The target is a DUF5348 domain-containing protein from Fibrobacter sp.

Target sequence: MEWKIEVETNCGYRINGYPLRFRIGERCLEILEIEDRWFSKGFCYFKVFTDNAKHYILKRSADTGIWSAWEVRVNS

Starting nanobody, numbered sequentially along the chain: QVQLQESGGGLVQAGGSLRLSCAASGSFLSIFRAGWYRQAPGKQRELVAHSIDDDSLKYADSVKGRFTISRDNAKNTVYLQMNSLKPEDTAVYYCNAIFFMDDGTLDLYWGQGTQVTVSS

A model of the two together, with the target as the first chain:
């Protein structure tokens, strides 16, 4: 499920920042590691590992600045 | 369940070429991202290339100009064309893919790996 999220970055409101933490509903998640970053079709993506020991892909629109996220389930 | 199956590895002389294939099978809506990683003995697994949305390609600096990632969405298959191979390219090559699932999640799978050995 893709959630709209609120993200705090190292640069405040600057578009080029990297994410430090984000909120899904009322839960705030700290990013412990940015595992990968890439760009595709007007979006910037971050694959991250968080303090609840889960993986997420965060997506930020270059046009709107809106962030969203998916949980990533890691399978063998 | 999803399975990733690599093929195309083997022994090749320096300067030669190999084409790796990674076929995805199972229950998923679509491929979100697919790529290749490699691990040489005693080293950490490293990114070689990945393909996002057909248009967005990323390569490790050590393989740029020699390796080409591509995909055939009709066959759910990802390819790595490896040209001008060097002994340094010797490693186990792993397919990695992230899938959109019908329950709205992203699922990440690794293949079992295929050995590439480049002799001088």
């Amino acid at each position: 499920m893709e959630w709209k999220i609120e993200v705090e970055t190292n640069c405040g409101y600057r578009i080029n920042g990297y994410p430090l933490r984000f909120r899904i509903g009322e839960r705030c998640l700290e990013i412990l590691e940015i595992e990968d970053r890439w760009f595709s079709k007007g979006f910037c993506y971050f694959k991250v590992f968080t303090d609840n020991a889960k993986h997420y892909i965060l997506k930020r629109s270059a046009d709107t600045g809106i962030w969203s996220a998916w949980e990533v389930r890691v399978n063998s | 369940q999803v399975q990733l199956q690599e093929s195309g590895g083997g022994l090749v002389q320096a300067g030669g070429s190999l084409r790796l294939s990674c076929a995805a099978s199972g229950s998923f809506l679509s491929i979100f991202r697919a790529g290749w990683y490699r691990q040489a003995p005693g080293k950490q697994r490293e990114l070689v290339a990945h393909s996002i949305d057909d248009d967005s390609l990323k390569y490790a600096d050590s393989v740029k100009g020699r390796f080409t990632i591509s995909r055939d969405n009709a066959k759910n298959t990802v390819y790595l064309q490896m040209n001008s191979l060097k002994p340094e390219d010797t490693a186990v090559y792993y397919c990695n893919a992230i899938f959109f699932m019908d329950d709205g999640t992203l699922d990440l799978y690794w293949g079992q790996g295929t050995q590439v050995t480049v002799s001088s």

All the structures and binding outcomes here were computed, and none was measured.

The first candidate was p.Asp53Asn/p.Leu108Lys. The nanobody's Asp53, in CDR2, had touched the target's Ser40 and Lys41, while Leu108, in CDR3, lay against target Val72 and Val74. Predicted binding was greatly diminished. Asn53 made little contact, and Lys108 sat near the target's Lys47. Repulsion between those positive charges may have contributed, though neither change was tested alone.

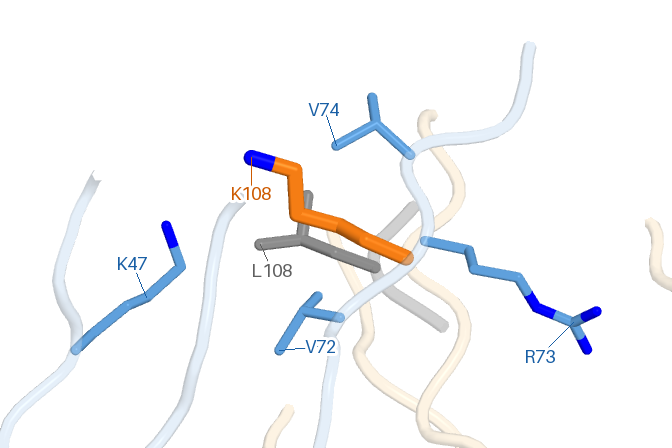
The p.Leu108Lys change (old side chain gray, new one orange) beside the target's Lys47, Val72, Arg73 and Val74 (blue). Each close-up shows one of several predicted models, with close polar atoms joined by dashes; the discussion ignores those that don't recur across predictions.

Next came p.Ile52Leu, at a CDR2 residue resting on the target's Trp38 and Ser40. The modelled interaction gained strength, making this the current lead. Leu52 kept Trp38 and reached target Tyr45, although neighbouring Asp53 lost its contacts. Leucine branches farther from the backbone than isoleucine, which perhaps suited this aromatic surface.

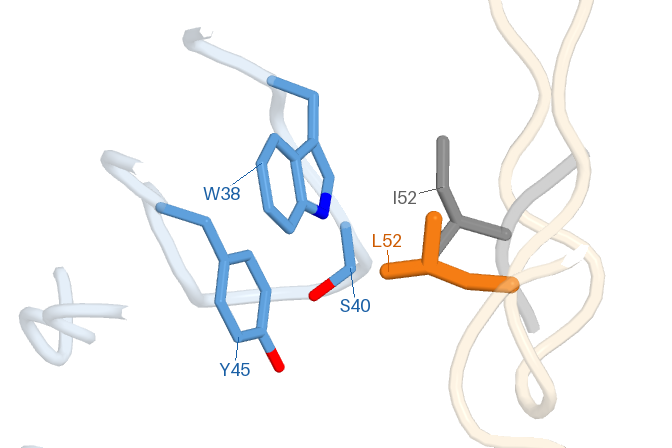
The p.Ile52Leu change with target Trp38, Ser40 and Tyr45.

In p.Leu57Thr/p.Phe100Tyr, the nanobody's Leu57 had no stable contact, while CDR3's Phe100 leaned on the target's Trp70. The predicted grip was tighter, and both changes entered the current lead. Thr57 stayed off the target and Tyr100 remained on Trp70, so the contacts neither explained the gain nor showed which change supplied it.

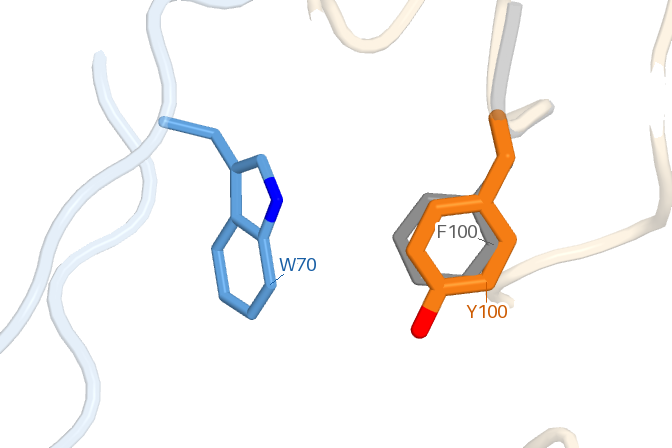
The p.Phe100Tyr change with target Trp70.

The candidate p.Thr105Gly/p.Leu108Glu altered two CDR3 residues: Thr105 had hydrogen-bonded to the target's Arg73, and Leu108 now touched target Lys47 and Val74. Neither this variant nor the current lead was the better predicted binder, so the lead stayed. Gly105 made little contact, while Glu108 formed a salt bridge with Lys47, possibly offsetting the lost packing.

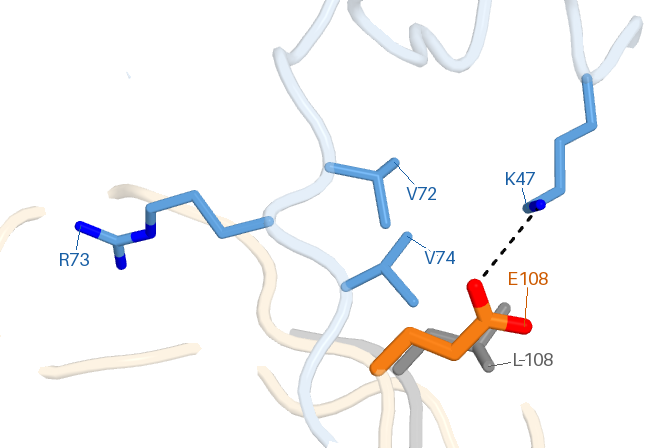
The p.Leu108Glu change with target Lys47, Val72, Arg73 and Val74.

With p.Asp54Glu/p.Leu106Tyr, the residues replaced were Asp54, hydrogen-bonded to the target's Lys41 backbone, and Leu106, nestled against target Ile57, Trp70 and Val72. The computed interface became much weaker. Glu54 found no lasting partner, and Tyr106 lost Ile57, Val72 and a backbone bond to target Glu71. The ring may have been too bulky for that hydrophobic spot.

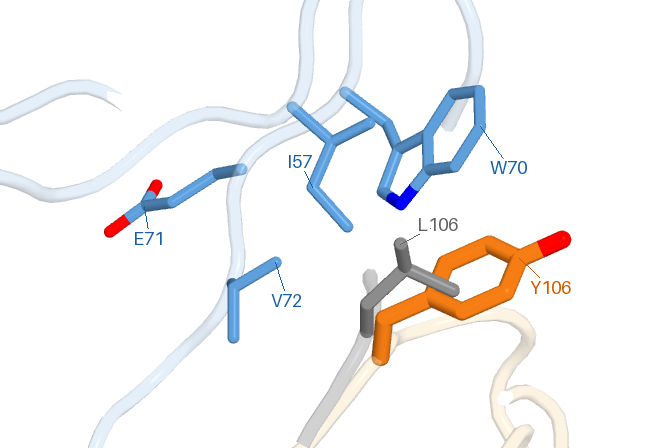
The p.Leu106Tyr change with target Ile57, Trp70, Glu71 and Val72.

The change p.Lys58Arg involved a CDR2 lysine that by now only grazed the target's Arg37. Predicted binding was essentially unaffected, and the change was not kept. Arg58 formed a salt bridge with target Asp36 and a hydrogen bond to the Arg37 backbone. Such polar contacts may barely repay the cost of shedding water.

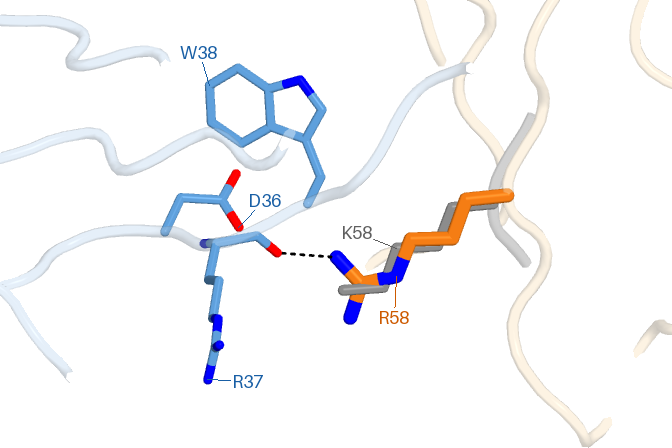
The p.Lys58Arg change with target Asp36, Arg37 and Trp38.

Then p.Tyr100Trp enlarged the ring resting on the target's Trp70. The modelled interaction lost strength against the current lead. Trp100 still reached Trp70, but the nanobody's Phe32 no longer did, and Leu52 slipped off target Tyr45. The larger ring probably disturbed the packing around it.

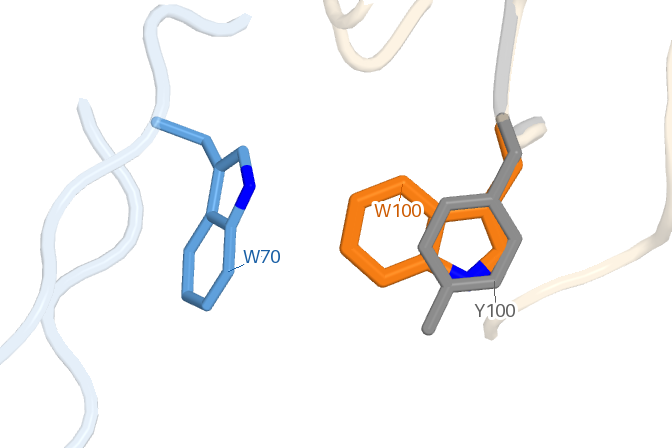
The p.Tyr100Trp change with target Trp70.

In p.Met101Glu/p.Leu108Glu, Met101 had only brushed the target's Arg73, and Leu108 lay on target Lys47 and Val74. The predicted grip was no tighter or looser, leaving the current lead in place. Glu101 remained peripheral, and Glu108 again paired with Lys47 while keeping its main backbone bonds, apparently an even trade for leucine's packing.

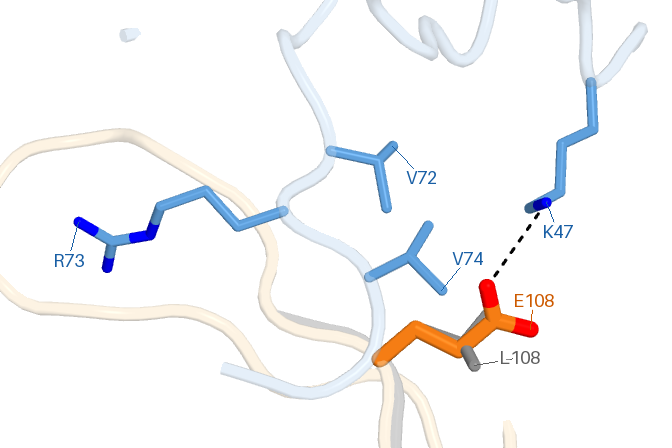
The p.Leu108Glu change with target Lys47, Val72, Arg73 and Val74.

The candidate p.Tyr109Phe removed the hydroxyl from a CDR3 ring lying against the target's Asn75. Neither design came out ahead in predicted binding, so the tyrosine stayed. Phe109 made the same contact, suggesting that the hydroxyl added little.

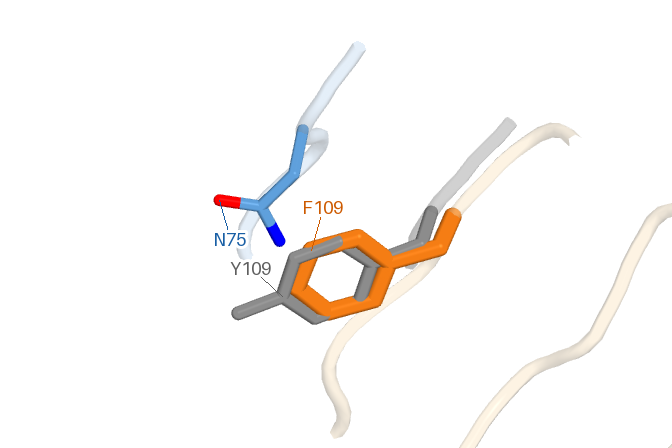
The p.Tyr109Phe change with target Asn75.

Next, p.Thr105Arg/p.Leu106Ile replaced the threonine bonded to the target's Arg73 and the leucine touching target Ile57, Trp70 and Val72. The interface was predicted to become far weaker. Arg105 brought a positive charge close to Arg73, while Ile106 lost Ile57 and the backbone bond to target Glu71. Repulsion, a poorer fit or both could have been responsible.

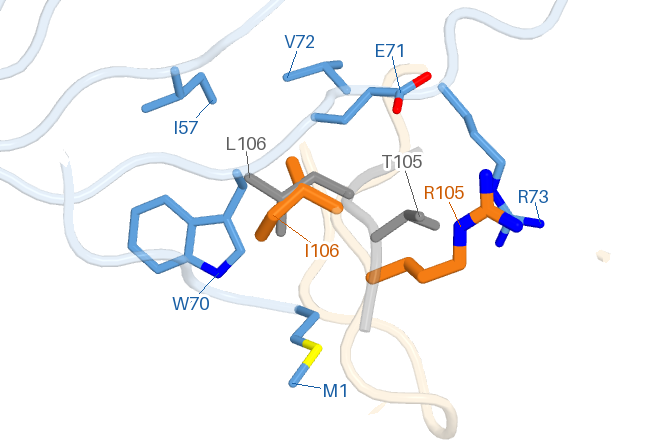
The p.Thr105Arg/p.Leu106Ile changes with target Met1, Ile57, Trp70, Glu71, Val72 and Arg73.

In p.Arg33Tyr/p.Lys58Thr, CDR1's Arg33 had formed a salt bridge with the target's Asp36 and lain on target Trp38, while Lys58 made little contact. Computed binding was about the same, and neither change was retained. Thr58 stayed clear of the target. Tyr33 gave up the bridge but kept Trp38, which the nanobody's Ile98 also reached, so extra packing may have compensated.

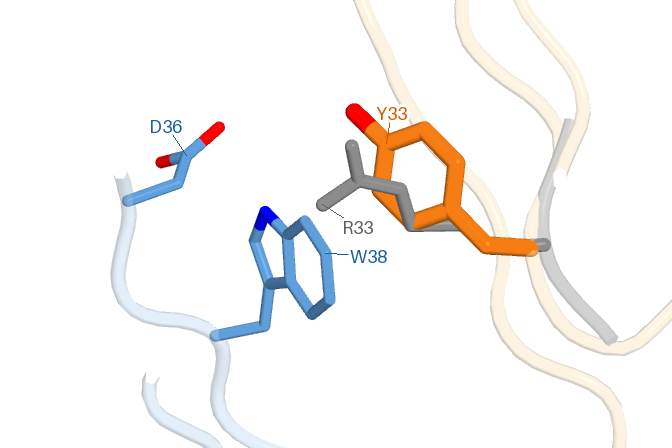
The p.Arg33Tyr change with target Asp36 and Trp38.

The pair p.Phe32Leu/p.Leu108Trp replaced CDR1's Phe32, which spanned the target's Trp38, Tyr45, Ile57 and Trp70, and the leucine on target Lys47 and Val74. The modelled interaction lost a great deal of strength. Leu32 reached only Trp38 and Tyr45, whereas Trp108 kept its neighbours and added target Val72. Reduced coverage at position 32 was a plausible cause, though tryptophan's bulk could also have mattered.

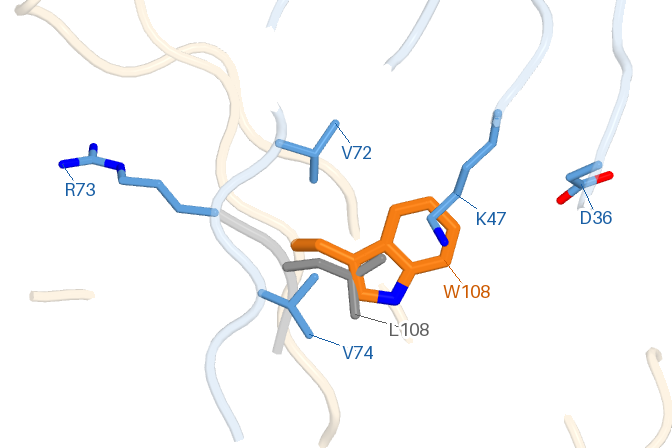
The p.Leu108Trp change with target Asp36, Lys47, Val72, Arg73 and Val74.

In p.Phe32Ser/p.Gly104Val, the same phenylalanine was changed along with CDR3's Gly104, whose backbone bonded to the target's Met1. The predicted grip was far looser. No reliable binding arrangement emerged, so new contacts could not be read. Serine offers little hydrophobic surface, and valine resists backbone shapes open to glycine, so either might have hurt.

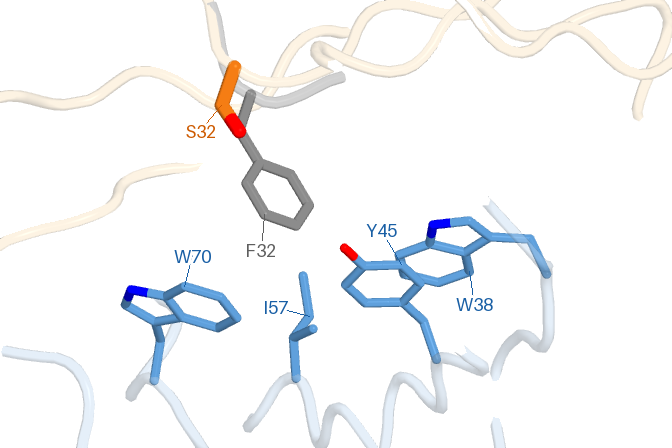
The p.Phe32Ser change, overlaid on the earlier design's pose, with target Trp38, Tyr45, Ile57 and Trp70.

The candidate p.Arg33Ile/p.Lys58Tyr revisited the arginine on the target's Asp36 and Trp38 and the lysine grazing target Arg37. The current lead was by far the better predicted binder. Ile33 touched target Trp38 and Tyr45, and Tyr58 met target Trp38 and Phe39, but the nanobody's Phe32 lost Trp38, Tyr45 and Ile57. Displacing that ring likely mattered more than losing the salt bridge, which had been dispensable with Tyr33.

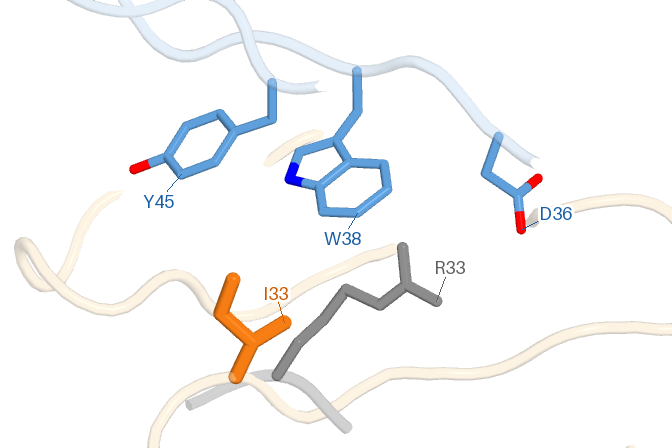
The p.Arg33Ile change with target Asp36, Trp38 and Tyr45.

With p.Thr105Tyr, a ring replaced the threonine hydrogen-bonded to the target's Arg73. The computed interface became stronger, and this candidate took over as the current lead. Tyr105 gave up the hydrogen bond but lay against both Arg73 and target Glu71. Its broad, uncharged face probably covered those long side chains better than threonine could.

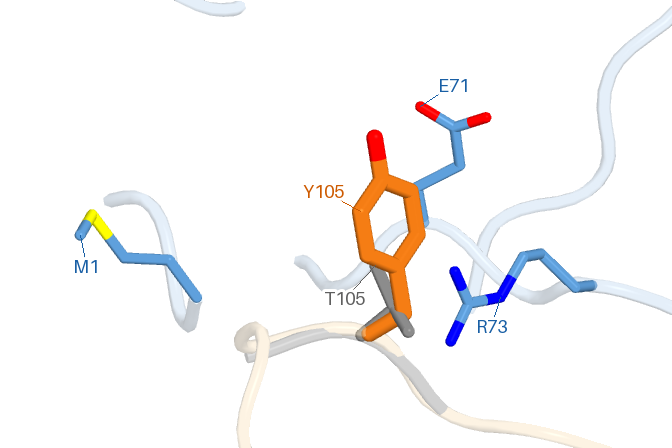
The p.Thr105Tyr change with target Met1, Glu71 and Arg73.

The change p.Phe32Tyr added a hydroxyl to the ring spanning the target's Trp38, Tyr45, Ile57 and Trp70. Predicted binding was sharply diminished. Tyr32 hydrogen-bonded to Trp38 and lay against it, but lost the other partners. This hydrophobic site seemed unable to accommodate the polar tip.

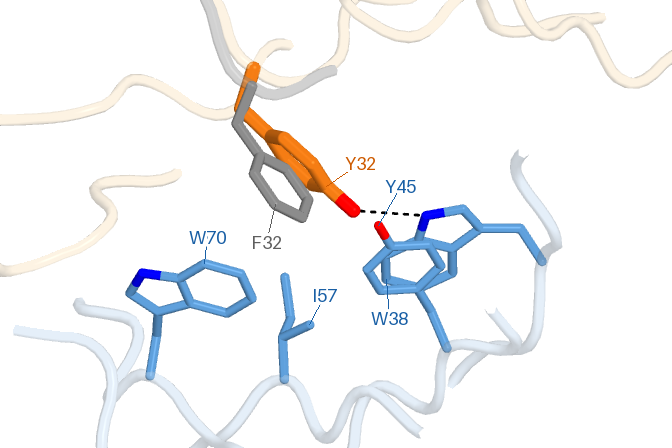
The p.Phe32Tyr change with target Trp38, Tyr45, Ile57 and Trp70.

In p.Arg33Leu/p.Tyr100Asn, Arg33 had engaged the target's Asp36 and Trp38, and Tyr100 had rested on target Trp70. The modelled interaction fell far below the current lead's. Leu33 kept only Trp38, Asn100 made no lasting contact, and the nanobody's Phe32 came off Trp38. New polar contacts from CDR2 apparently could not replace the lost aromatic packing.

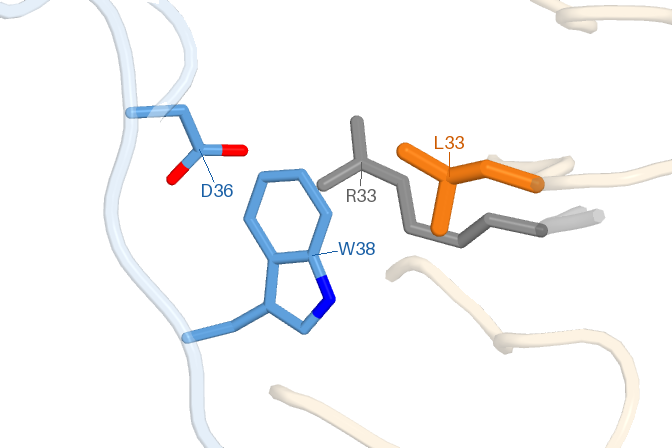
The p.Arg33Leu change with target Asp36 and Trp38.

The best design overall carried p.Ile52Leu/p.Leu57Thr/p.Phe100Tyr/p.Thr105Tyr. It was predicted to bind far better than the starting nanobody, with a confidently modelled interface.

Final sequence: QVQLQESGGGLVQAGGSLRLSCAASGSFLSIFRAGWYRQAPGKQRELVAHSLDDDSTKYADSVKGRFTISRDNAKNTVYLQMNSLKPEDTAVYYCNAIFYMDDGYLDLYWGQGTQVTVSS

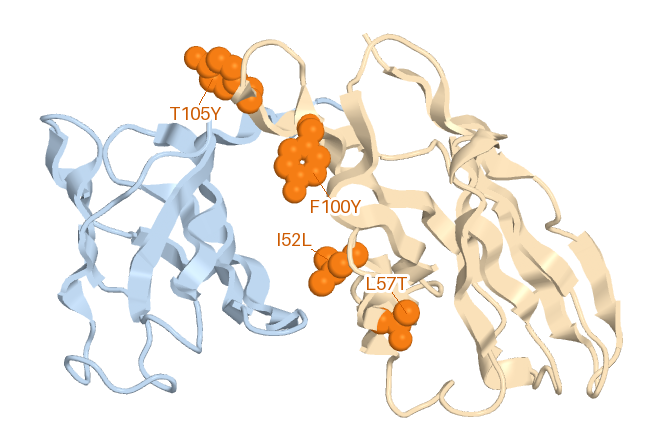
The whole final complex, with the target pale blue, the nanobody pale orange and side chains that differ from the start as orange spheres.

The predictions favor a binder that closely fits the target's hydrophobic surface of Trp38, Tyr45, Ile57 and Trp70. That means phenylalanine at nanobody position 32, leucine at 52 and 106, and a ring no larger than tyrosine at 100, with arginine or possibly tyrosine at 33. They also favor CDR3 backbone pairing, through positions 106 and 108, with the target strand from Glu71 to Asn75. Along that strand, tyrosine suits position 105, leucine or glutamate suits 108, and the nanobody's Asp103 and Asp107 complement the target's Arg73.

The clearest things to avoid are a hydroxyl on the ring at 32 and tryptophan at 100. Paired changes also argue, less directly, against smaller residues at 32 or 100, isoleucine or leucine at 33, reshaping 106, and positive charges beside the target's Lys47 or Arg73. Added salt bridges brought no clear predicted gain, so well-fitted packing appears to matter more.